# Pairing a minibinder with an exposed strand on a SET domain-containing protein

An exposed beta strand poses an awkward chemical problem. Its backbone amides and carbonyls already have partners in water, so a binder has to replace those hydrogen bonds in the right geometry while fitting its side chains around the neighboring ones. Here the target was a SET domain-containing protein from Cellia, possibly a single domain of the full protein.

Target sequence: METCVLIPQEFALAVTGVGARHSSEQTATVWSSVPIPQGRLCYPFQGTVRIDNLAIFTALPDDDIRHRFGLYDEITSVNGRTVRHCNWIRFLRVSETYGPQVNVVCAKVKGEPIYEIVKAIPSHQELVVYYLPEGPEELFFIRMRSQLYRQTMDSILEGKHQPPIPF

Starting binder: MPLEEVYEETRRSSSGKIRAKLVVLPKSPDDFIVLLNIQPDGEVTEEEADRAFEEQWRRALRIIERALQ

Predicted complex (target, then binder):
């Protein structure tokens, strides 16, 4: 049984700790593999990862927020070999604040976690998710998210006269 | 994150049932990021997916070895 990465075509599993003399534990994150437009919706069920040939063995703490937002992450031992079966959510980088680095927001809509690309992501950039609080505060934070998005776009335009022509 | 690429290729497996994208990016002079996306096009066994991954992983390691020389 080998490592298998079955995630949406727009995403890629980015494995680090690959190289020279340092055979430390590898880490994995989720990156774009092509440009992803703002407004794209993604769901936890849209990809699975199975890992048994990479040194990525860390379990998330029980109180990790992703457990409430569609995470599936099963770590088992088969014949002395560690096997991880998880969805793509396992490797998303989580931001505790809504800032310029955030390009994905996840909220529950009628109890279902929905991941939204909240600003366009160029190829080969890390996805960074912010989780909206559950409950009545959702509308307030959705409005704040929209304002922060506008501020981020205004900052980009002030730093460049025009965006480069898309490829 | 750096936009420079050491290697990028999208190809199909020998069976034609799997599309695989491999990107190798430098993170520092002796550390690399390997981006993998392996997508089935139809019904694919675990063995076919594992072979496609192994092919791409081996290529990534060879590319890194050359870049470090």
């Amino acid at each position: 049984m080998e490592t298998c990465v079955l995630i949406p075509q727009e995403f890629a599993l980015a494995v680090t700790g690959v190289g020279a003399r340092h055979s430390s534990e590898q880490t994995a994150t989720v990156w774009s593999s092509v440009p992803i437009p703002q407004g794209r919706l993604c769901y936890p069920f849209q990809g699975t990862v199975r890992i048994d040939n990479l040194a990525i063995f860390t379990a998330l703490p029980d109180d990790d927020i992703r457990h409430r937002f569609g995470l599936y992450d099963e770590i088992t031992s088969v014949n002395g070999r560690t096997v991880r079966h998880c969805n793509w959510i396992r490797f998303l980088r989580v931001s505790e604040t809504y800032g310029p680095q955030v390009n994905v927001v996840c909220a529950k809509v009628k109890g279902e976690p929905i991941y939204e690309i909240v600003k366009a992501i160029p190829s080969h950039q890390e996805l960074v998710v912010y989780y909206l609080p559950e409950g009545p505060e959702e509308l307030f934070f959705i409005r704040m998210r929209s304002q922060l998005y506008r501020q981020t776009m205004d900052s980009i335009l002030e730093g460049k006269h025009q965006p480069p022509i898309p490829f | 994150m750096p936009l420079e690429e050491v290697y990028e290729e999208t190809r199909r497996s020998s069976s034609g049932k799997i599309r695989a994208k491999l990107v190798v990016l430098p993170k520092s002079p002796d550390d690399f990021i390997v981006l993998l996306n392996i997508q089935p096009d139809g019904e694919v066994t675990e063995e076919e997916a594992d072979r496609a991954f192994e092919e791409q992983w081996r290529r990534a390691l060879r590319i890194i070895e050359r870049a470090l020389q």

The binder's third strand paired with the target's backbone at L13, V15 and V18, and its helix lay against target T3, V18, R50 and L54. All structures and binding changes described here were predicted by computation, not measured. Each mutant was built on the current lead and compared with it.

## The pairing strand and the helix beside it

The first mutant changed F to L at position 32, where the phenylalanine's backbone hydrogen-bonded to target V18. The predicted interaction lost strength against the starting design. No reliable pose emerged, so there were no new contacts to inspect. Leucine keeps the backbone groups, which suggests that the aromatic ring helped hold this end of the strand in place.

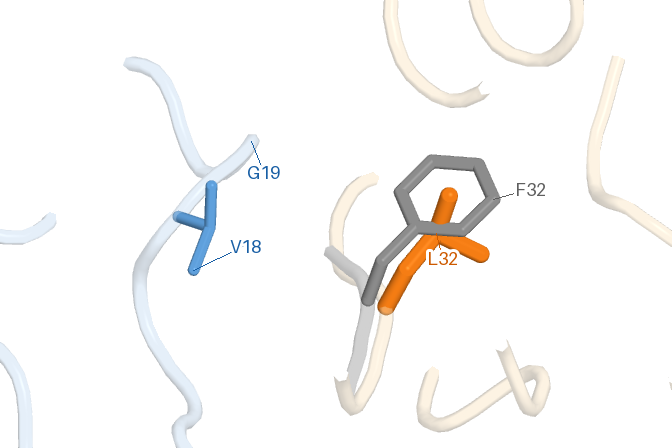
F to L at position 32 near target V18 and G19, with the old side chain in gray, the new one in orange and target residues in blue. The close-ups each come from a single predicted structure, whose polar contacts are dashed; the text follows the consensus of the predictions, so the two can differ.

Next came L to S at position 3 with E to K at position 54. Binder L3 had no stable contact with the target, and E54 only grazed target N53. The computed effect on binding was unfavorable. S3 stayed clear of the target and K54 still grazed N53, so the contacts did not explain the loss.

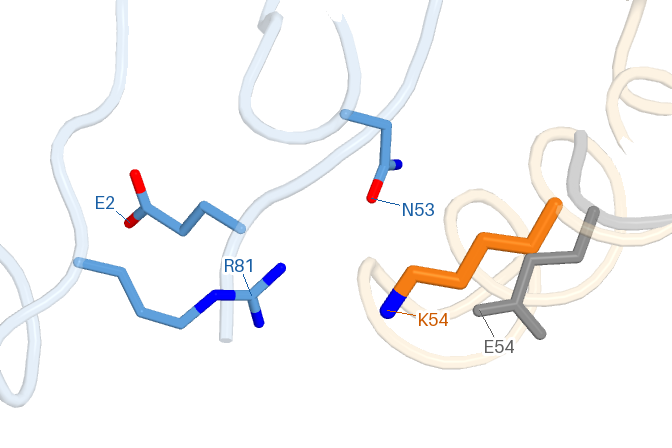
E to K at position 54, with target E2, N53 and R81.

Another mutant combined M to F at position 1, E to R at position 8 and V to F at position 34. The first two residues made no lasting target contact, while V34 paired with the backbone of target V15 and rested against V18. This was predicted to be a far worse binder than the current lead, and it could not be placed with confidence. A bulky ring within the pairing strand could have crowded the interface, though none of the replacements was tested alone.

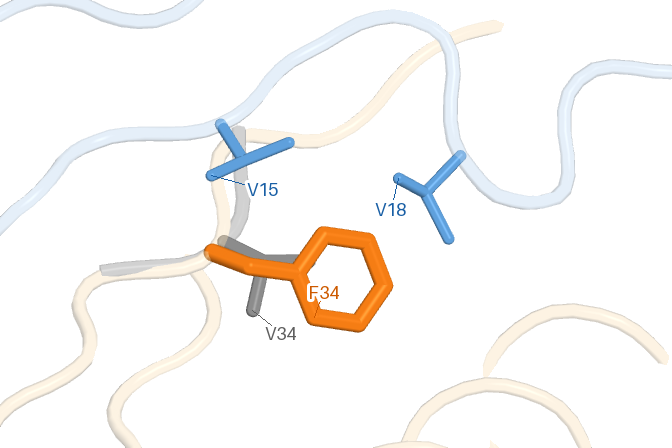
V to F at position 34, with target V15 and V18.

A different combination changed A to E at position 20, L to M at position 36 and D to A at position 50. Binder A20 had no persistent target contact, L36 paired with the backbone of target L13, and D50 formed a salt bridge with target R50. Predicted binding was enhanced, and this became the current lead.

E20 remained out of contact, M36 kept the backbone bond, and A50 lightly touched target residues M1 through C4. Binder L25 now met target W31, and F32 added a backbone bond to target G17 and packing against V18, although I33 lost target A14. Giving up the salt bridge may have let the binder settle more snugly along the strand.

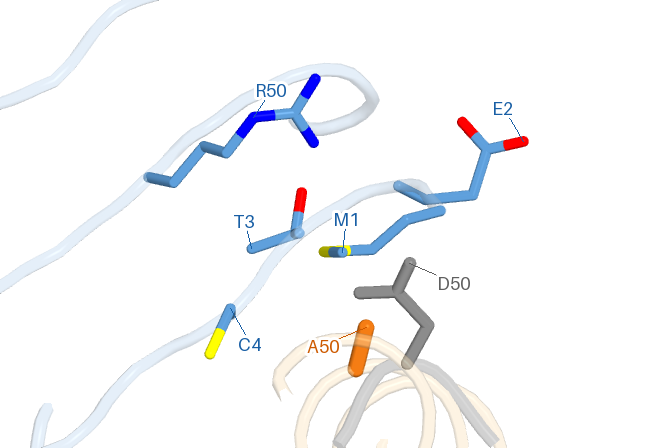
D to A at position 50, with target M1, E2, T3, C4 and R50.

On that lead, E to L at position 46 was paired with F to I at position 53. Binder E46 had skimmed target C4, and F53 had nestled against target T3, V5 and L54. The modelled interaction weakened sharply, leaving no trustworthy pose. Isoleucine is shorter than phenylalanine and less suited to a helix, so it may have filled that patch poorly, but its effect could not be separated from that of L46.

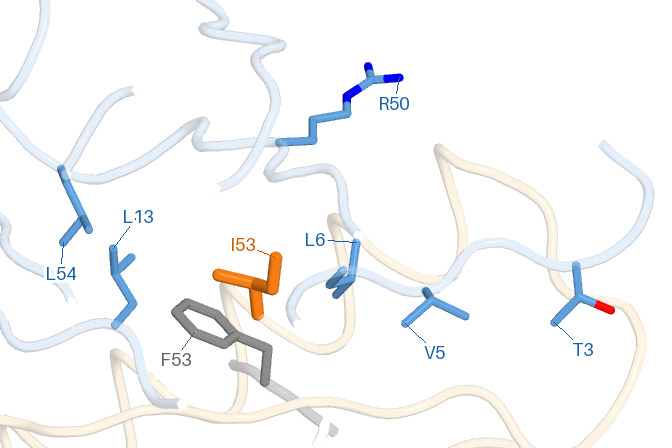
F to I at position 53, with target T3, V5, L6, L13, R50 and L54.

The next replacements were I to M at position 33 and A to G at position 50. Binder I33 had lain against target T16 and W31, and A50 had brushed the target's N-terminus. The predicted effect was unfavorable. M33 kept both contacts and reached target A14, G50 grazed only T3 and C4, and binder E54 met target E2. However, binder L25 lost W31, F32 lost its bond to G17, and L35 lost H124. Both replacements add flexibility, which may have loosened the fit.

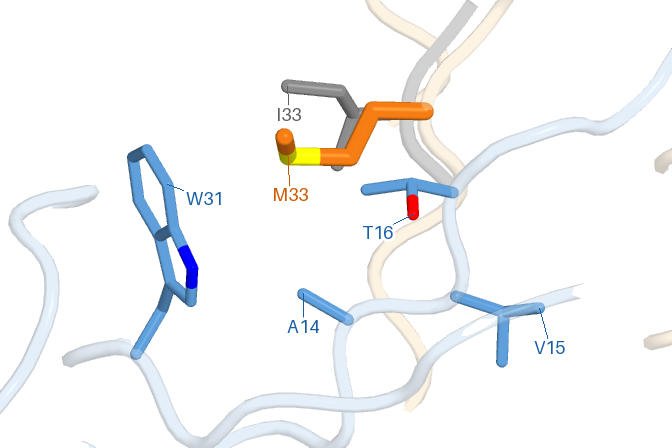
I to M at position 33, with target A14, V15, T16 and W31.

## The loop and strand near target V18

D to S at position 30 altered a loop residue whose backbone hydrogen-bonded to target A20. The model rated this a worse binder than the current lead. S30 only brushed target V18, G19 and A20, and binder F32 stopped packing against V18. The aspartate may have shaped the turn that positioned F32.

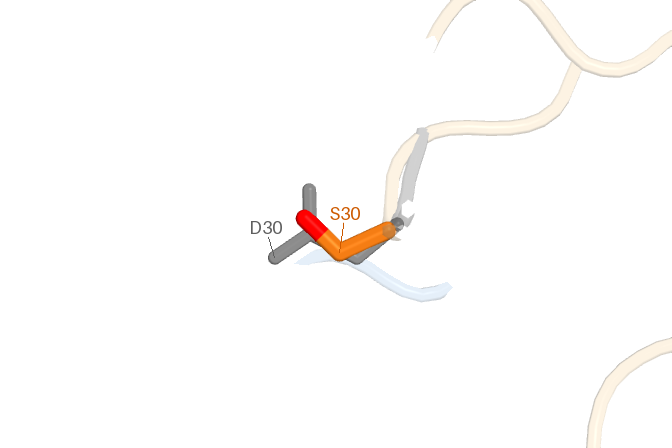
D to S at position 30, with no target residue near enough to be drawn.

R to L at position 19 came with F to V at position 32. Binder R19 had grazed target Q9, while F32 had bonded to the backbone of G17 and V18 and leaned on V18. Computed binding was diminished. L19 made no stable contact, and V32 kept only a light touch along target V15 through V18. Binder D30 also lost its bond to target A20, though I33 gained target A14 and A49 gained target L6. As with leucine, a smaller side chain at 32 seemed to support the pairing poorly, although L19 may have contributed.

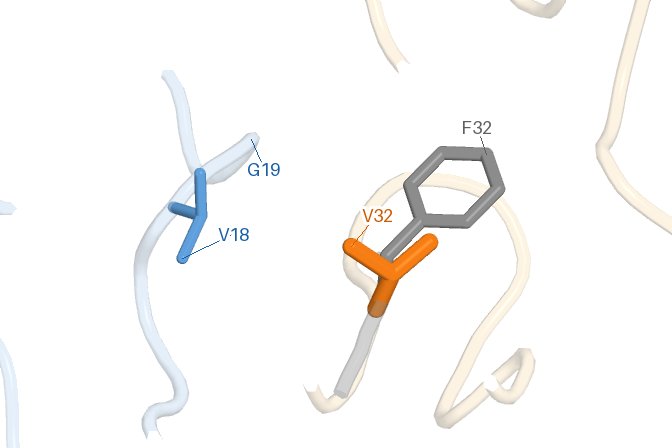
F to V at position 32, with target V18 and G19.

## The helix near target R50

A to D at position 50 restored the original residue where alanine had lightly touched target M1 through C4. The predicted interaction lost strength against the current lead. The salt bridge to target R50 returned, as did the contact between binder I33 and target A14. Meanwhile, binder L25 lost W31, and F32 lost both its G17 bond and its V18 packing. This single reversal showed that alanine was preferred here, probably because the salt bridge came at the expense of a better fit elsewhere.

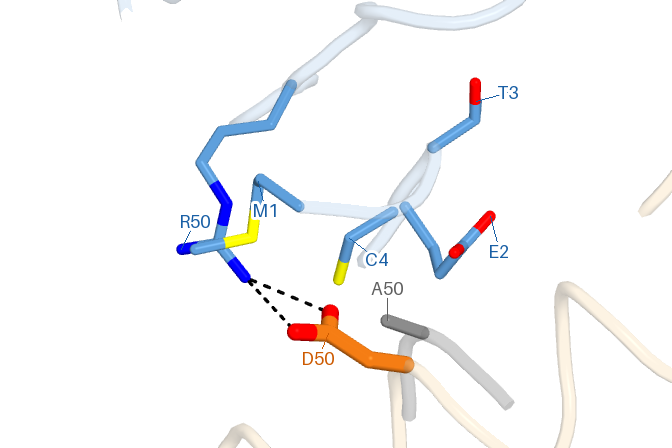
A to D at position 50, with target M1, E2, T3, C4 and R50.

P to R at position 26 and R to A at position 51 changed two residues without steady target contacts. Their computed effect was favorable, and the mutant became the current lead. Neither new residue engaged the target, but binder L3 met target W31, I18 hydrogen-bonded to Q9 through backbone, and K21 packed against S33. The bond from binder D30 to target A20 disappeared, so it was evidently dispensable. The benefit was presumably indirect: removing proline frees a strand amide, and alanine suits a helix.

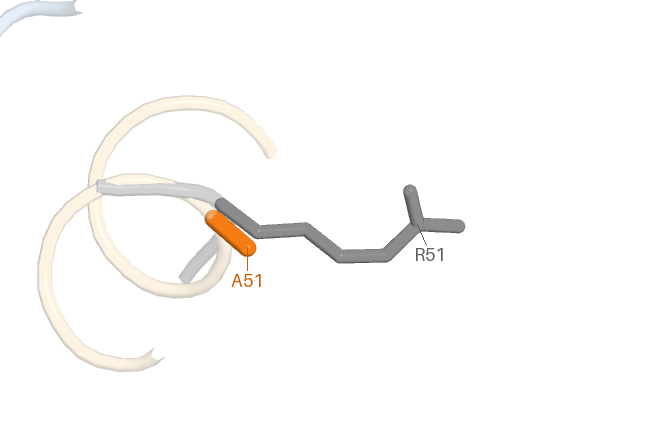
R to A at position 51, with no target residue close enough to appear.

E to P at position 46 removed a glutamate that, in this lead, formed a salt bridge with target R50. The mutant was predicted to bind about as well as the current lead and was not carried forward. P46 merely grazed target C4. The salt bridge apparently added little, as is common for ion pairs exposed to water.

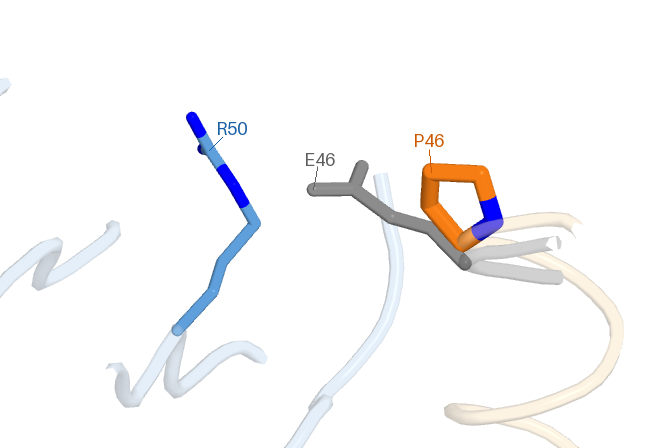
E to P at position 46, with target R50.

## The middle of the interface

M to L at position 36 restored another original residue, at a site paired with the backbone of target L13. Modelled binding was diminished. L36 kept that bond and binder D30 regained its bond to target A20, but binder L68 lost contact with A20. Methionine's unbranched chain may have fitted better near target L13 and V15, although the local contacts showed no difference.

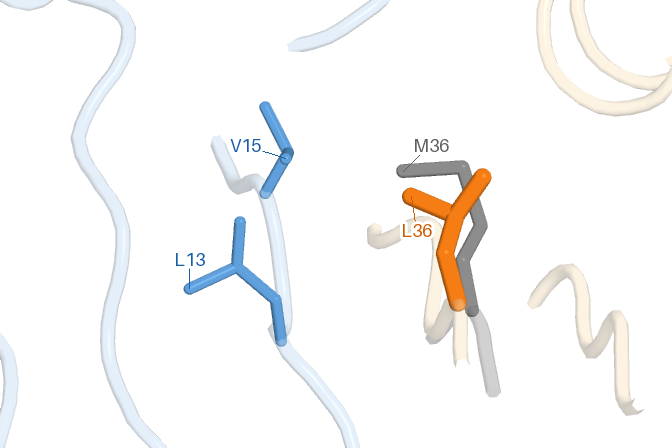
M to L at position 36, with target L13 and V15.

E to P at position 46 was then combined with F to Y at position 53. Binder E46 had bridged to target R50, and F53 had rested on T3 and V5. The predicted interaction was weaker than the current lead's. P46 made no lasting contact, while Y53 packed against target C4 and V5 and hydrogen-bonded to the V5 backbone. Again, binder D30 regained target A20 and L68 lost it. Since proline alone had been neutral, tyrosine was the likelier cause, perhaps because its new bond did not repay the cost of taking a hydroxyl out of water.

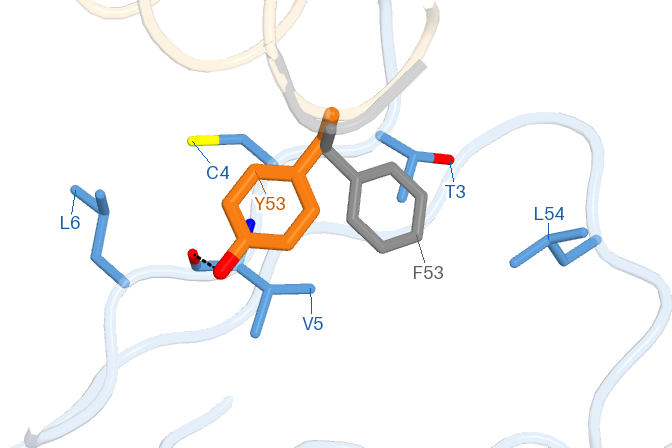
F to Y at position 53, with target T3, C4, V5, L6 and L54.

## The helix near target V18

E to G at position 5 accompanied L to E at position 61. Binder E5 had just touched target H124, and L61 had just touched V18. The computed effect was strongly unfavorable, with no dependable pose. Glycine can destabilize a strand, and glutamate would bring charge toward the nonpolar target residues V15, V18 and L54, so either could have been responsible.

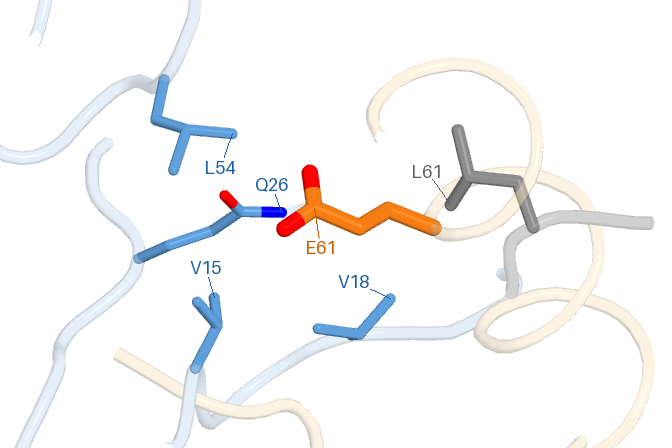
L to E at position 61, laid onto the earlier design's pose, with target V15, V18, Q26 and L54.

Another mutant changed F to W at position 32, A to L at position 50 and I to L at position 64. Binder F32 had paired with target G17 and V18, both F32 and I64 had packed against V18, and A50 had sat against target E2. This was predicted to be a worse binder than the current lead.

W32 and L64 preserved the old contacts, while L50 reached target R50, I51 and V83. Binder E46 also packed against R50, and binder E54 came close to target D52. Repulsion between those two acids may have outweighed the added packing, but no single replacement could be blamed.

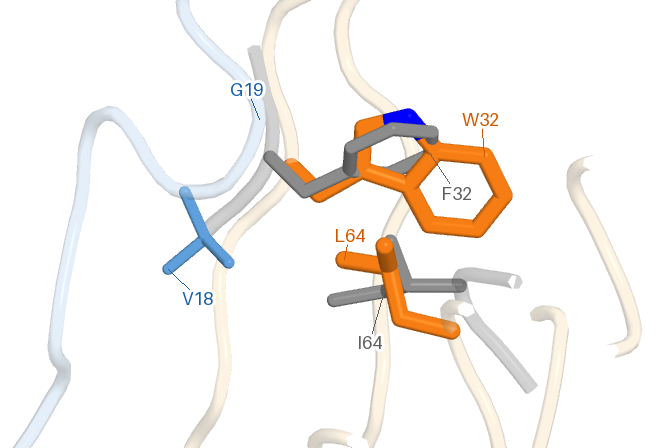
F to W at position 32 and I to L at position 64, with target V18 and G19.

I to V at position 64 trimmed one carbon from a side chain resting on target V18. Predicted binding was enhanced, and this became the current lead. V64 kept the V18 contact, while binder N37 lost a hydrogen bond to the backbone of target Q9. The smaller side chain may have eased crowding, but the contacts did not account for the gain.

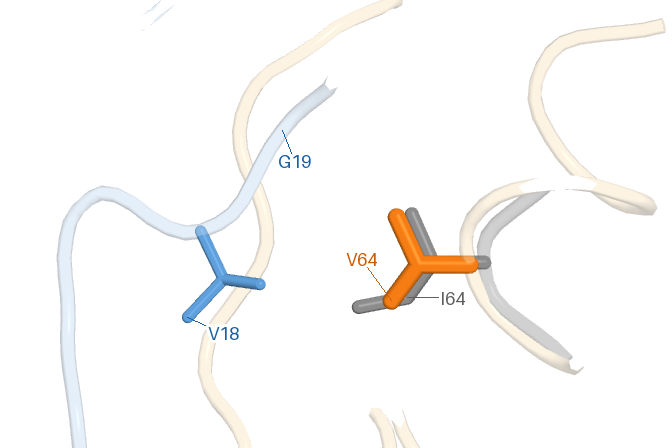
I to V at position 64, with target V18 and G19.

## What this target wants from a binder

The valine mutant was the best design overall, with a confidently modelled interface and far better predicted binding than the start. It carried E20, R26, M36, A50, A51 and V64.

Final binder: MPLEEVYEETRRSSSGKIREKLVVLRKSPDDFIVLMNIQPDGEVTEEEAAAAFEEQWRRALRIVERALQ

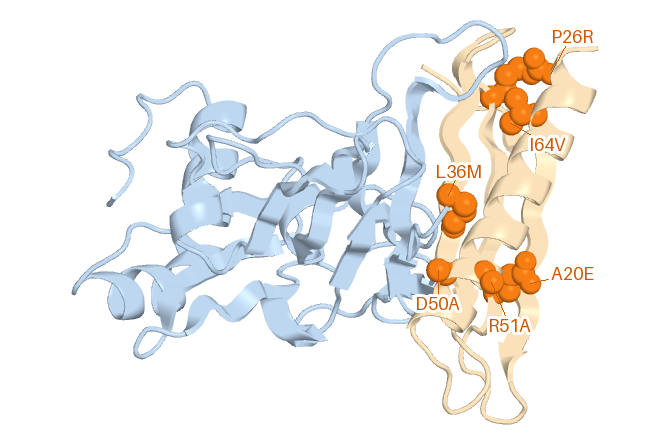
The final complex, with the target in pale blue, the binder in pale orange and side chains that differ from the start as orange spheres.

The predictions favored an intact pairing strand, with binder F32, V34 and M36 bonded to the backbone of target G17, V18, V15 and L13. Phenylalanine was preferred over leucine at 32, and methionine over leucine at 36. Binder L25, I33 and L35 supplied nonpolar packing around target W31, while N37 and Q39 offered polar side chains to the backbone of target I7, P8 and F11.

On the helix, the predictions favored a small alanine at 50 beside the target's N-terminus, phenylalanine at 53 against target T3, V5 and L54, and a compact valine at 64 against V18. Binder W57, never varied, covered target V15, V18 and L54.

The models argued against aspartate at 50 and serine at 30, and gave little reason to pursue salt bridges with target R50. Bulk at 34, a smaller or more polar residue at 53, and charge at 61 also looked risky, though those were tested only in combinations.